Cold shock-like protein CspA presents a mixed chemical problem: exposed aromatic rings lie across its β-strands, bordered by lysines, acidic residues and polar loops. A binder has to cover the rings while accommodating the charges around them.

Target sequence: MTTGVVKWFNLQKGYGFIQRSDKPNNDVFVHISALQEAGIHILNEGDKVSFDLSESKGKISATNLKLLNN

Starting minibinder, 75 residues: SSFDVTAILAEVLAELKTKGVSPRVIREIRRKLERMIRDNPFNGWTREEVLDIFRAMVEDFLRRRAAAAKAKKNN

Structure prediction before any mutation:
């Protein structure tokens, strides 16, 4: 389980990026499917989140997403 | 990688100039994209995917900037 801060999320495109708290030079891709599985409607810049890292096809993305700021 | 992310950055900024985006706003976007490049190695991503990612970040930034400007005019 990792924590981070949302850099941006484009709802129209269905993805965005999260800056990791432990590795700030290794932003993590997040797809809208992770939001849907978590019951999250949108992410905004500055939102604090927790997540797991998943690797698929050489890309690292966020899974098991949870919003830490209500 | 087989592509140059700085060239993609330049391509996106040129698009904004063509759309008439002000130099100040372009400088803000450039700084955000430069930080994105420093903060993400984009290993395993194609050129087309990275170009789309940069455009998606810019689109989101401009949309939120316009919304903030509208909120200030209302108050």
């Amino acid at each position: 389980m990792t924590t981070g801060v949302v850099k941006w999320f484009n709802l129209q495109k269905g993805y965005g990026f999260i800056q990791r708290s432990d590795k700030p030079n290794n932003d993590v891709f997040v797809h809208i499917s992770a939001l849907q599985e978590a019951g999250i409607h949108i992410l905004n810049e500055g939102d604090k989140v927790s997540f797991d890292l998943s690797e698929s096809k050489g890309k690292i993305s966020a899974t098991n997403l949870k919003l830490l700021n209500n | 990688s087989s592509f140059d992310v700085t060239a993609i950055l330049a391509e996106v900024l040129a698009e904004l100039k063509t759309k008439g985006v002000s130099p100040r706003v372009i400088r803000e976007i450039r700084r955000k994209l430069e930080r994105m490049i420093r903060d993400n190695p984009f290993n395993g991503w194609t050129r087309e995917e990275v170009l789309d990612i940069f455009r998606a970040m810019v689109e989101d930034f401009l949309r939120r900037r316009a919304a903030a400007a509208k909120a200030k005019k209302n108050n």

All structures and binding outcomes here come from computation, with nothing measured. At the start, binder helix 3 lies over target Trp8, Tyr15 and Phe17, while helix 2 and the following loop reach target Lys7, Asp27, Phe29 and Lys59. Each round mutates the baseline, meaning the best binder design so far.

## Round 1: position 39

Mutating aspartate 39 to methionine is predicted to be very damaging. Binder Asp39 forms a salt bridge with target Lys7 and backbone hydrogen bonds with target Asn26 and Asp27. The variant has no reliable docking, perhaps because a long, nonpolar side chain suits this polar spot poorly.

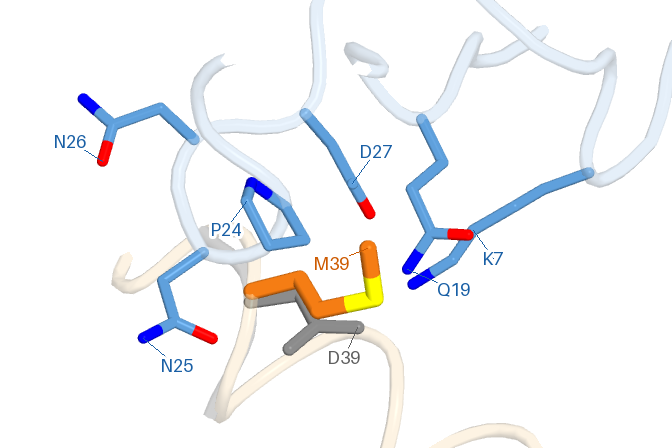
Aspartate 39 (gray) to methionine (orange), overlaid on the baseline pose, with target residues including Lys7 and Asp27 in blue. In every panel, a dashed line is a polar contact in that particular model; some don't hold up in repeat predictions, and the text doesn't count them.

## Round 2: position 35

With arginine 35 to phenylalanine, the design is expected to be a much weaker binder. Binder Arg35 only grazes target Lys7, yet the variant cannot be placed with confidence. That slight contact does not explain the loss.

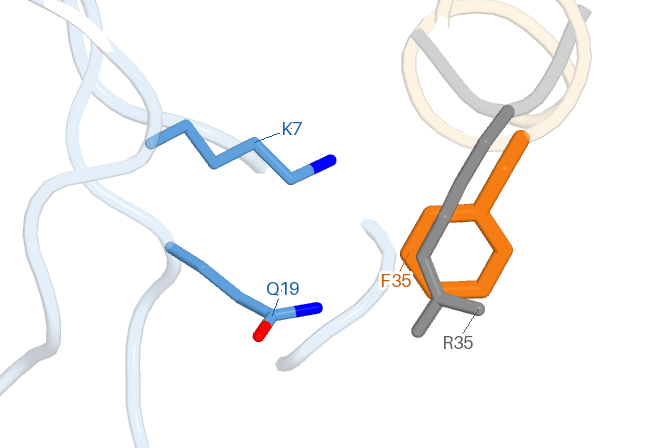
Arginine 35 to phenylalanine, overlaid on the baseline pose, with target Lys7 and Gln19.

## Round 3: position 44

Glycine 44 to aspartate sharply reduces predicted binding. This binder loop glycine sits at the fringe of target Lys57, Gly58 and Lys59. An acid might seem suited to those lysines, but no convincing complex emerges, possibly because the loop cannot accommodate it.

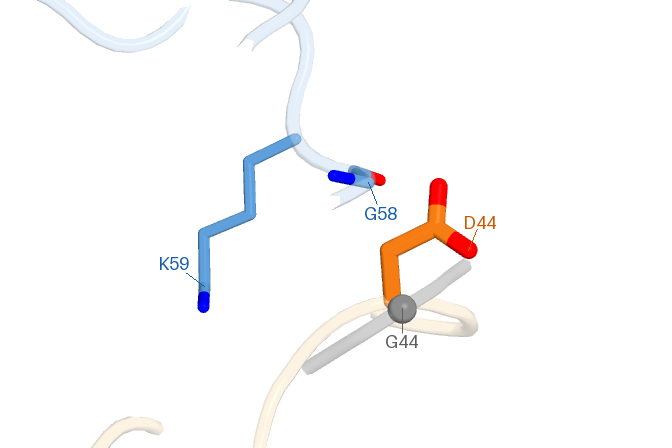
Glycine 44 to aspartate, beside target Gly58 and Lys59.

## Round 4: position 39

Aspartate 39 to serine improves predicted binding. Serine keeps the backbone hydrogen bonds and trades the salt bridge for hydrogen bonds to target Lys7 and Asp27. The likely benefit is staying small and polar while removing a negative charge beside target Asp27.

Elsewhere, binder Asn40 and Trp45 gain packing against target Phe17, while binder Met36 leaves target Trp8 and binder Asp52 loses its hydrogen bonds to target Tyr15. Ser39 joins the baseline.

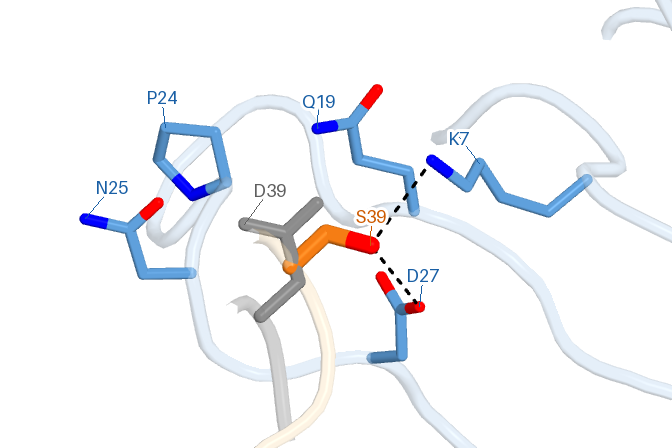
Aspartate 39 to serine, with target Lys7, Asn25 and Asp27.

## Round 5: positions 44 and 57

Together, glycine 44 to leucine and methionine 57 to isoleucine are predicted to be very harmful. Binder Leu44 loses the backbone hydrogen bond that glycine now makes to target Lys59, while binder Ile57 still rests on target Trp8. The loop is the likelier culprit, though neither mutation is isolated.

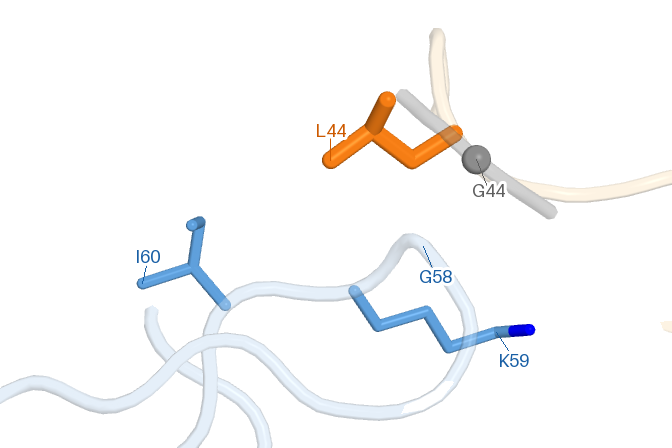
Glycine 44 to leucine, with target Gly58, Lys59 and Ile60.

## Round 6: position 36

Methionine 36 to leucine is expected to give a far weaker binder. Both side chains touch target Phe17, but the salt bridge from binder Lys32 to target Glu45 disappears, as does the backbone bond from binder Ser39 to target Asn26. Branched leucine may shift helix 2 where flexible methionine fits.

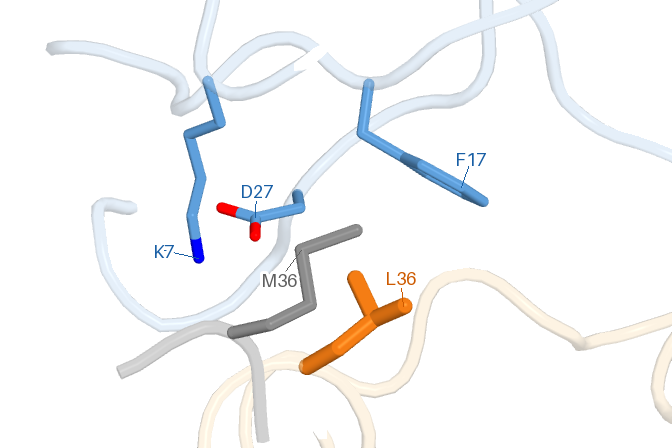
Methionine 36 to leucine, with target Lys7, Phe17 and Asp27.

## Round 7: positions 36 and 52

Predicted binding is greatly reduced when methionine 36 to leucine accompanies aspartate 52 to glutamate. Binder Glu52 turns a marginal contact with target Lys13 into a salt bridge, but binder Asn40 comes away from target Phe17 and Asp27. The new ion pair apparently cannot offset the leucine.

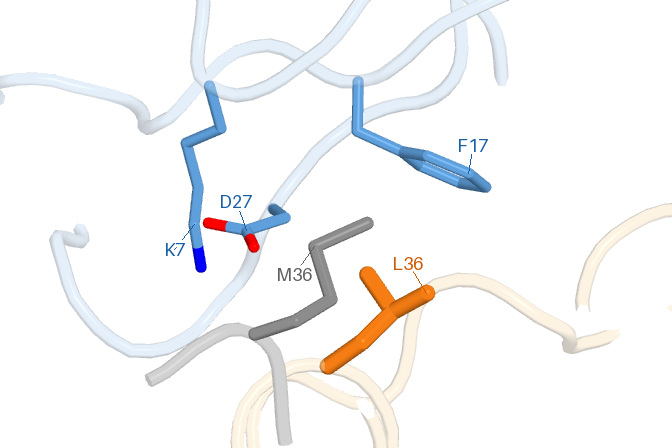
Methionine 36 to leucine in the double mutant, with target Lys7, Phe17 and Asp27.

## Round 8: positions 35 and 39

Arginine 35 to phenylalanine plus serine 39 to alanine is predicted to be severely damaging. No dependable binding mode results. Alanine lacks the hydroxyl that can bond to target Lys7 and Asp27, but round 2 suggests the phenylalanine alone could account for the loss.

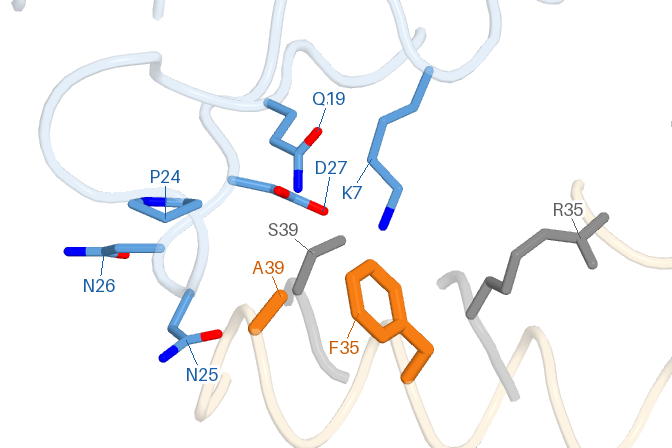
Serine 39 to alanine and arginine 35 to phenylalanine, with target Lys7, Asn25 and Asp27.

## Round 9: positions 39 and 44

Combining serine 39 to histidine with glycine 44 to leucine strongly reduces predicted binding. The original small residues hydrogen bond to target Lys7, Asp27 and Lys59, whereas the variant's placement is uncertain. Crowding at either position is plausible.

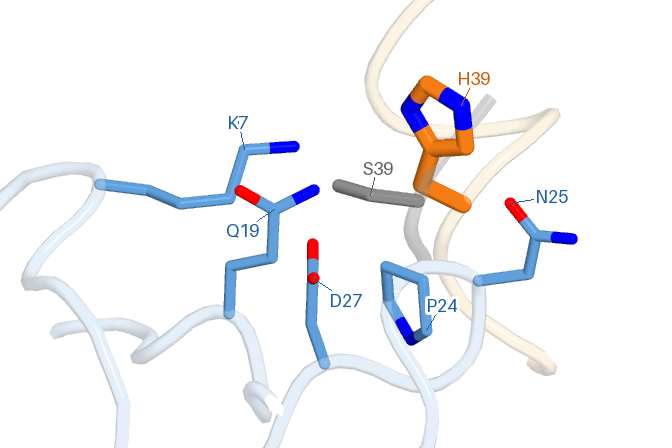
Serine 39 to histidine, with target Lys7, Asn25 and Asp27.

## Round 10: position 45

After tryptophan 45 to phenylalanine, the design is expected to be a weaker binder. The smaller ring still meets target Phe29 and Lys59 but no longer reaches target Phe17, and binder Lys32 loses its salt bridge. Tryptophan's larger ring system probably spans this aromatic patch better.

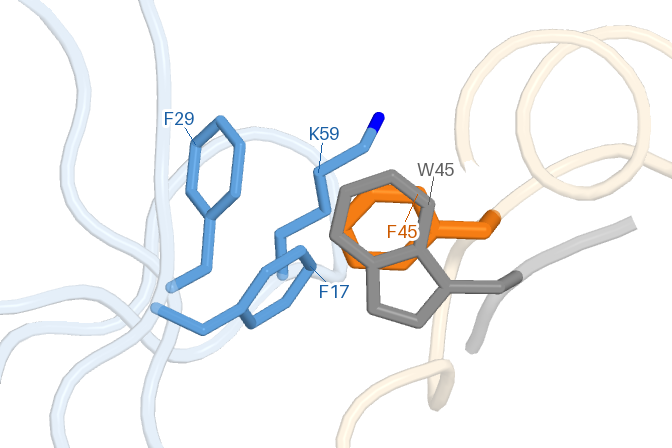
Tryptophan 45 to phenylalanine, with target Phe17, Phe29 and Lys59.

## Round 11: position 32

Lysine 32 to arginine is predicted to be highly damaging. Lysine pairs with target Glu45, whereas arginine finds no lasting partner on the target. Since the charge is the same, the salt bridge seems to depend on side-chain shape and reach.

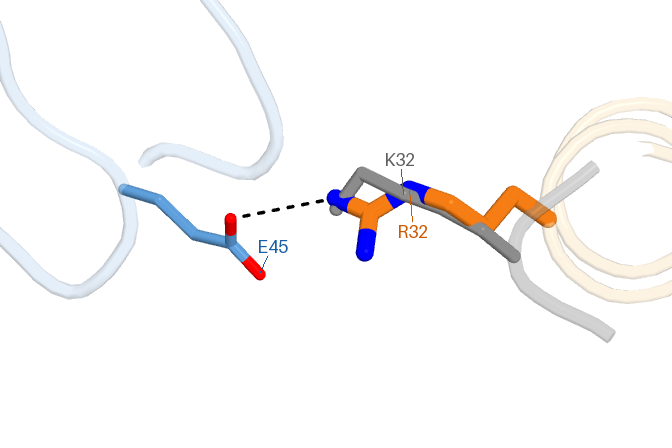
Lysine 32 to arginine, with target Glu45.

## Round 12: position 43

Asparagine 43 to tryptophan leaves predicted binding essentially unchanged. Asparagine only brushes target Gly58, and tryptophan merely skims target Gly58 and Lys59, so the ring probably buries little surface. The baseline keeps Asn43.

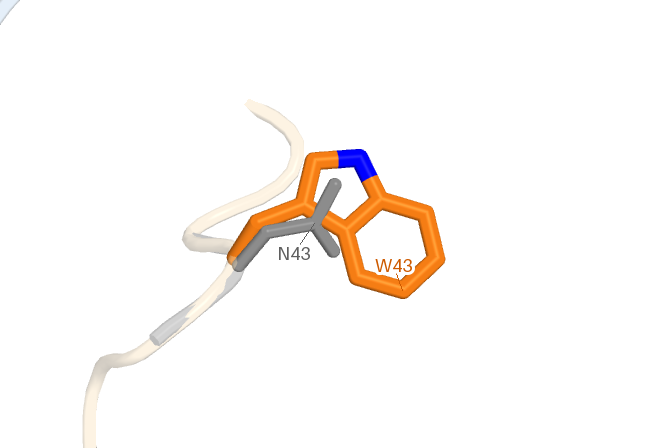
Asparagine 43 to tryptophan, with no target residue near enough to draw.

## Round 13: positions 32 and 49

A design carrying lysine 32 to leucine and glutamate 49 to arginine is expected to be a much weaker binder. The original residues form salt bridges with target Glu45 and Lys59, respectively. Removing one charge and reversing the other presumably breaks both, and no trustworthy docking remains.

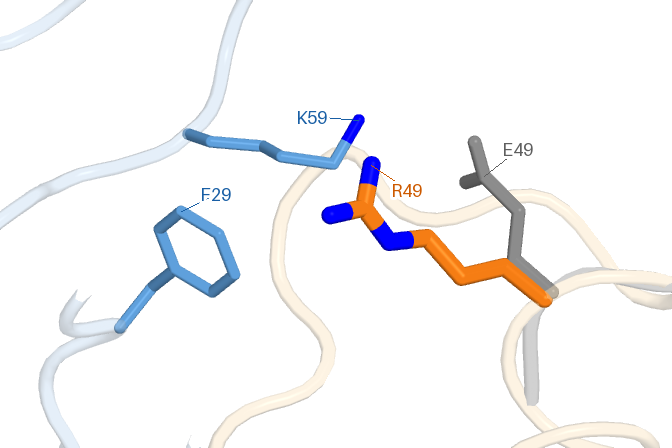
Glutamate 49 to arginine, overlaid on the baseline pose, with target Phe29 and Lys59.

## Round 14: positions 36 and 43

Methionine 36 to leucine with asparagine 43 to arginine is predicted to be harmful. Leucine stays on target Phe17, but binder Ser39 again loses its backbone bond to target Asn26. The penalty is milder than for leucine alone, which arginine's faint contacts with target Gly58 and Lys59 do not explain.

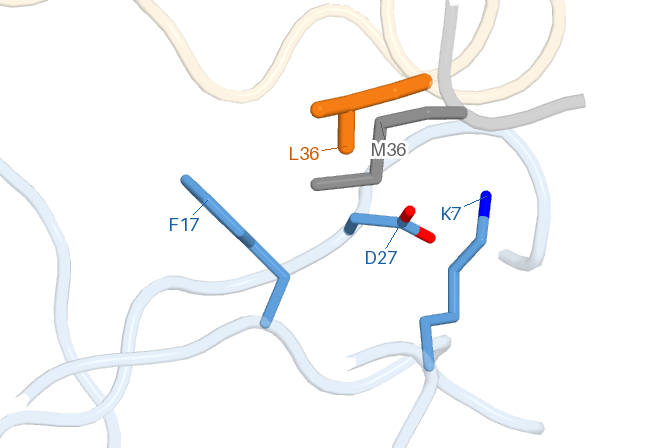
Methionine 36 to leucine, near target Lys7, Phe17 and Asp27.

## Round 15: positions 36 and 40

Pairing methionine 36 to leucine with asparagine 40 to glycine greatly reduces predicted binding. Glycine gives up asparagine's packing against target Phe17 and Asp27, and binder Ser39 loses its backbone bonds to target Asn26 and Asp27. A looser loop may contribute, though leucine is already costly alone.

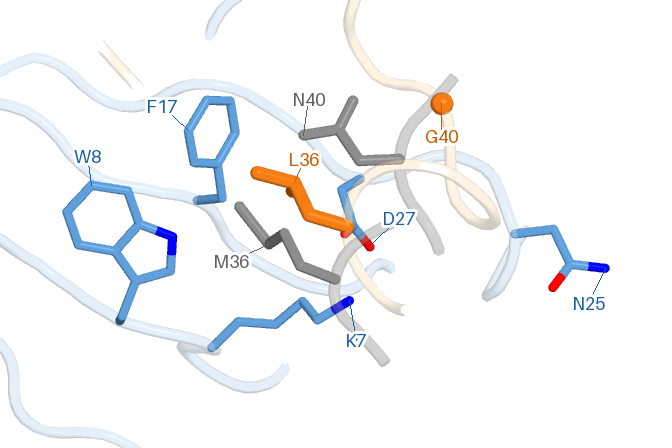
Methionine 36 to leucine and asparagine 40 to glycine, with target Phe17, Asn25 and Asp27.

## Round 16: position 38

Arginine 38 to serine is predicted to be tolerated, with about the same binding. Either residue makes only glancing contact with target Asn25, so this side chain probably contributes little. Arg38 stays in the baseline.

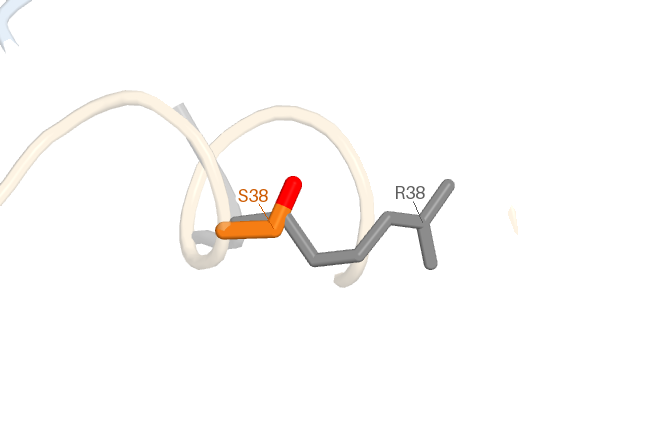
Arginine 38 to serine, with no target residue close enough to show.

## Round 17: position 52

Changing aspartate 52 to threonine is predicted to be very harmful. A slight contact with target Lys13 gives way to one with target Tyr15, and binder Asn40 leaves target Phe17. These small changes do not explain the large penalty, though β-branched threonine may suit helix 3 poorly.

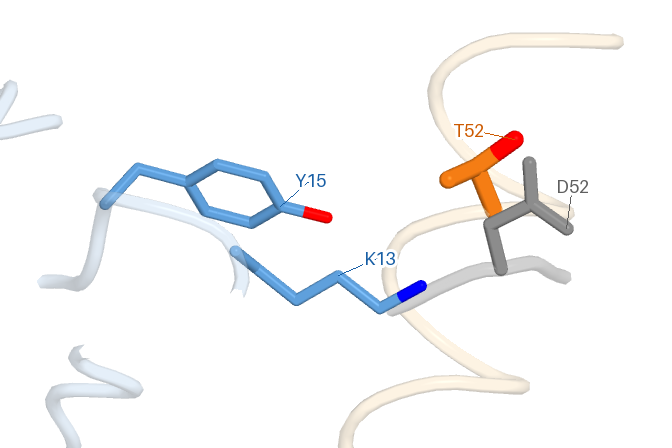
Aspartate 52 to threonine, with target Lys13 and Tyr15.

## Round 18: positions 41 and 44

With proline 41 to glutamine and glycine 44 to alanine, the design is expected to be a much stronger binder. Alanine packs against target Gly58 and Lys59, replacing glycine's backbone hydrogen bond. Proline lightly touches target Asn25 through Asp27, while glutamine holds no stable contact. Binder Met36 also returns to target Trp8, and binder Asp52 and Ala56 regain backbone hydrogen bonds to target Tyr15 and Asn10, respectively.

A methyl group may fit where aspartate and leucine do not, and removing proline may relax the loop, but the effects cannot be separated. Both mutations enter the baseline.

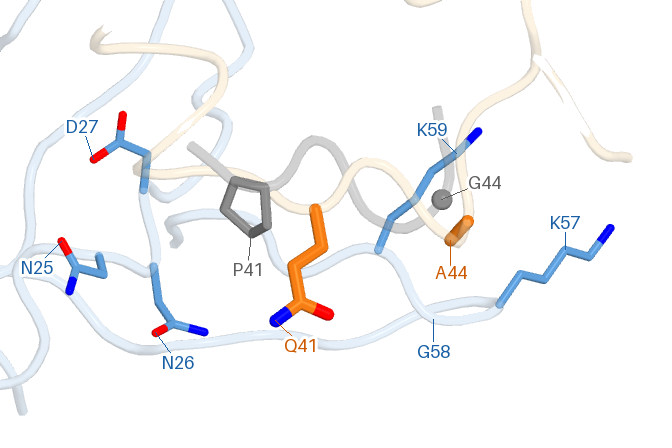
Glycine 44 to alanine and proline 41 to glutamine, with target Asn25 through Asp27 and Lys57 through Lys59.

## Round 19: position 49

Glutamate 49 to glutamine drastically reduces predicted binding. Glutamine is similar in size but lacks the charge that pairs with target Lys59, and the variant has no convincing bound position. That suggests the salt bridge is an important anchor.

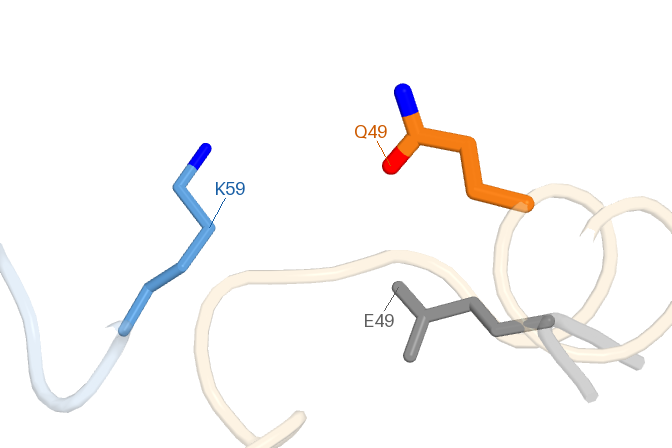
Glutamate 49 to glutamine, with target Lys59.

## What the predictions favor

The best design carries aspartate 39 to serine, proline 41 to glutamine and glycine 44 to alanine. It is expected to be a much stronger binder than the start, with a confidently modelled interface.

Final sequence: SSFDVTAILAEVLAELKTKGVSPRVIREIRRKLERMIRSNQFNAWTREEVLDIFRAMVEDFLRRRAAAAKAKKNN

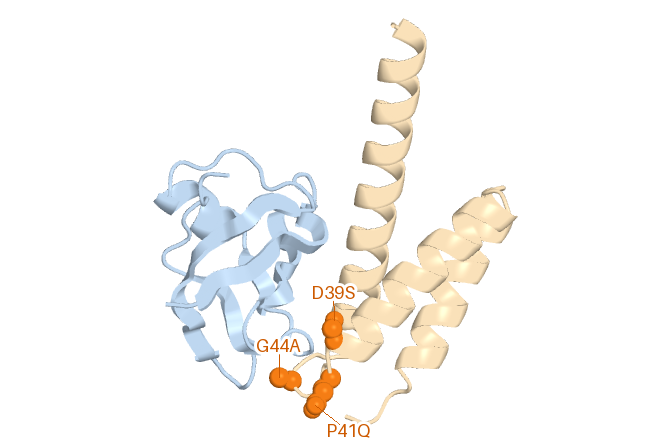
The final complex, with the target pale blue, the binder pale orange and side chains that differ from the start as orange spheres.

The predictions favor hydrophobic cover for the target's rings: flexible Met36 of the binder on target Trp8 and Phe17, and its broad Trp45 on target Phe29. Binder Ile53, Ala56 and Met57 pack around target Trp8, and binder Glu59, Arg63 and Arg64 add hydrogen bonds at the rim, though none of these is tested alone.

Around that core, the predictions favor complementary charges, with binder Lys32 facing target Glu45 and binder Glu49 facing target Lys59. Binder position 39 does best small, neutral and polar, beside an Asn40 that also bonds to target Asp27. In the binder loop, a small alanine at 44 is favored together with glutamine at 41.

The binder changes to avoid are bulk at 39 or 44, an acid at 44, leucine at 36, a smaller ring at 45, and even look-alike replacements in the salt bridges. Binder Arg35 and Asp52 are worth keeping despite their modest contacts, while positions 38 and 43 appear the most forgiving.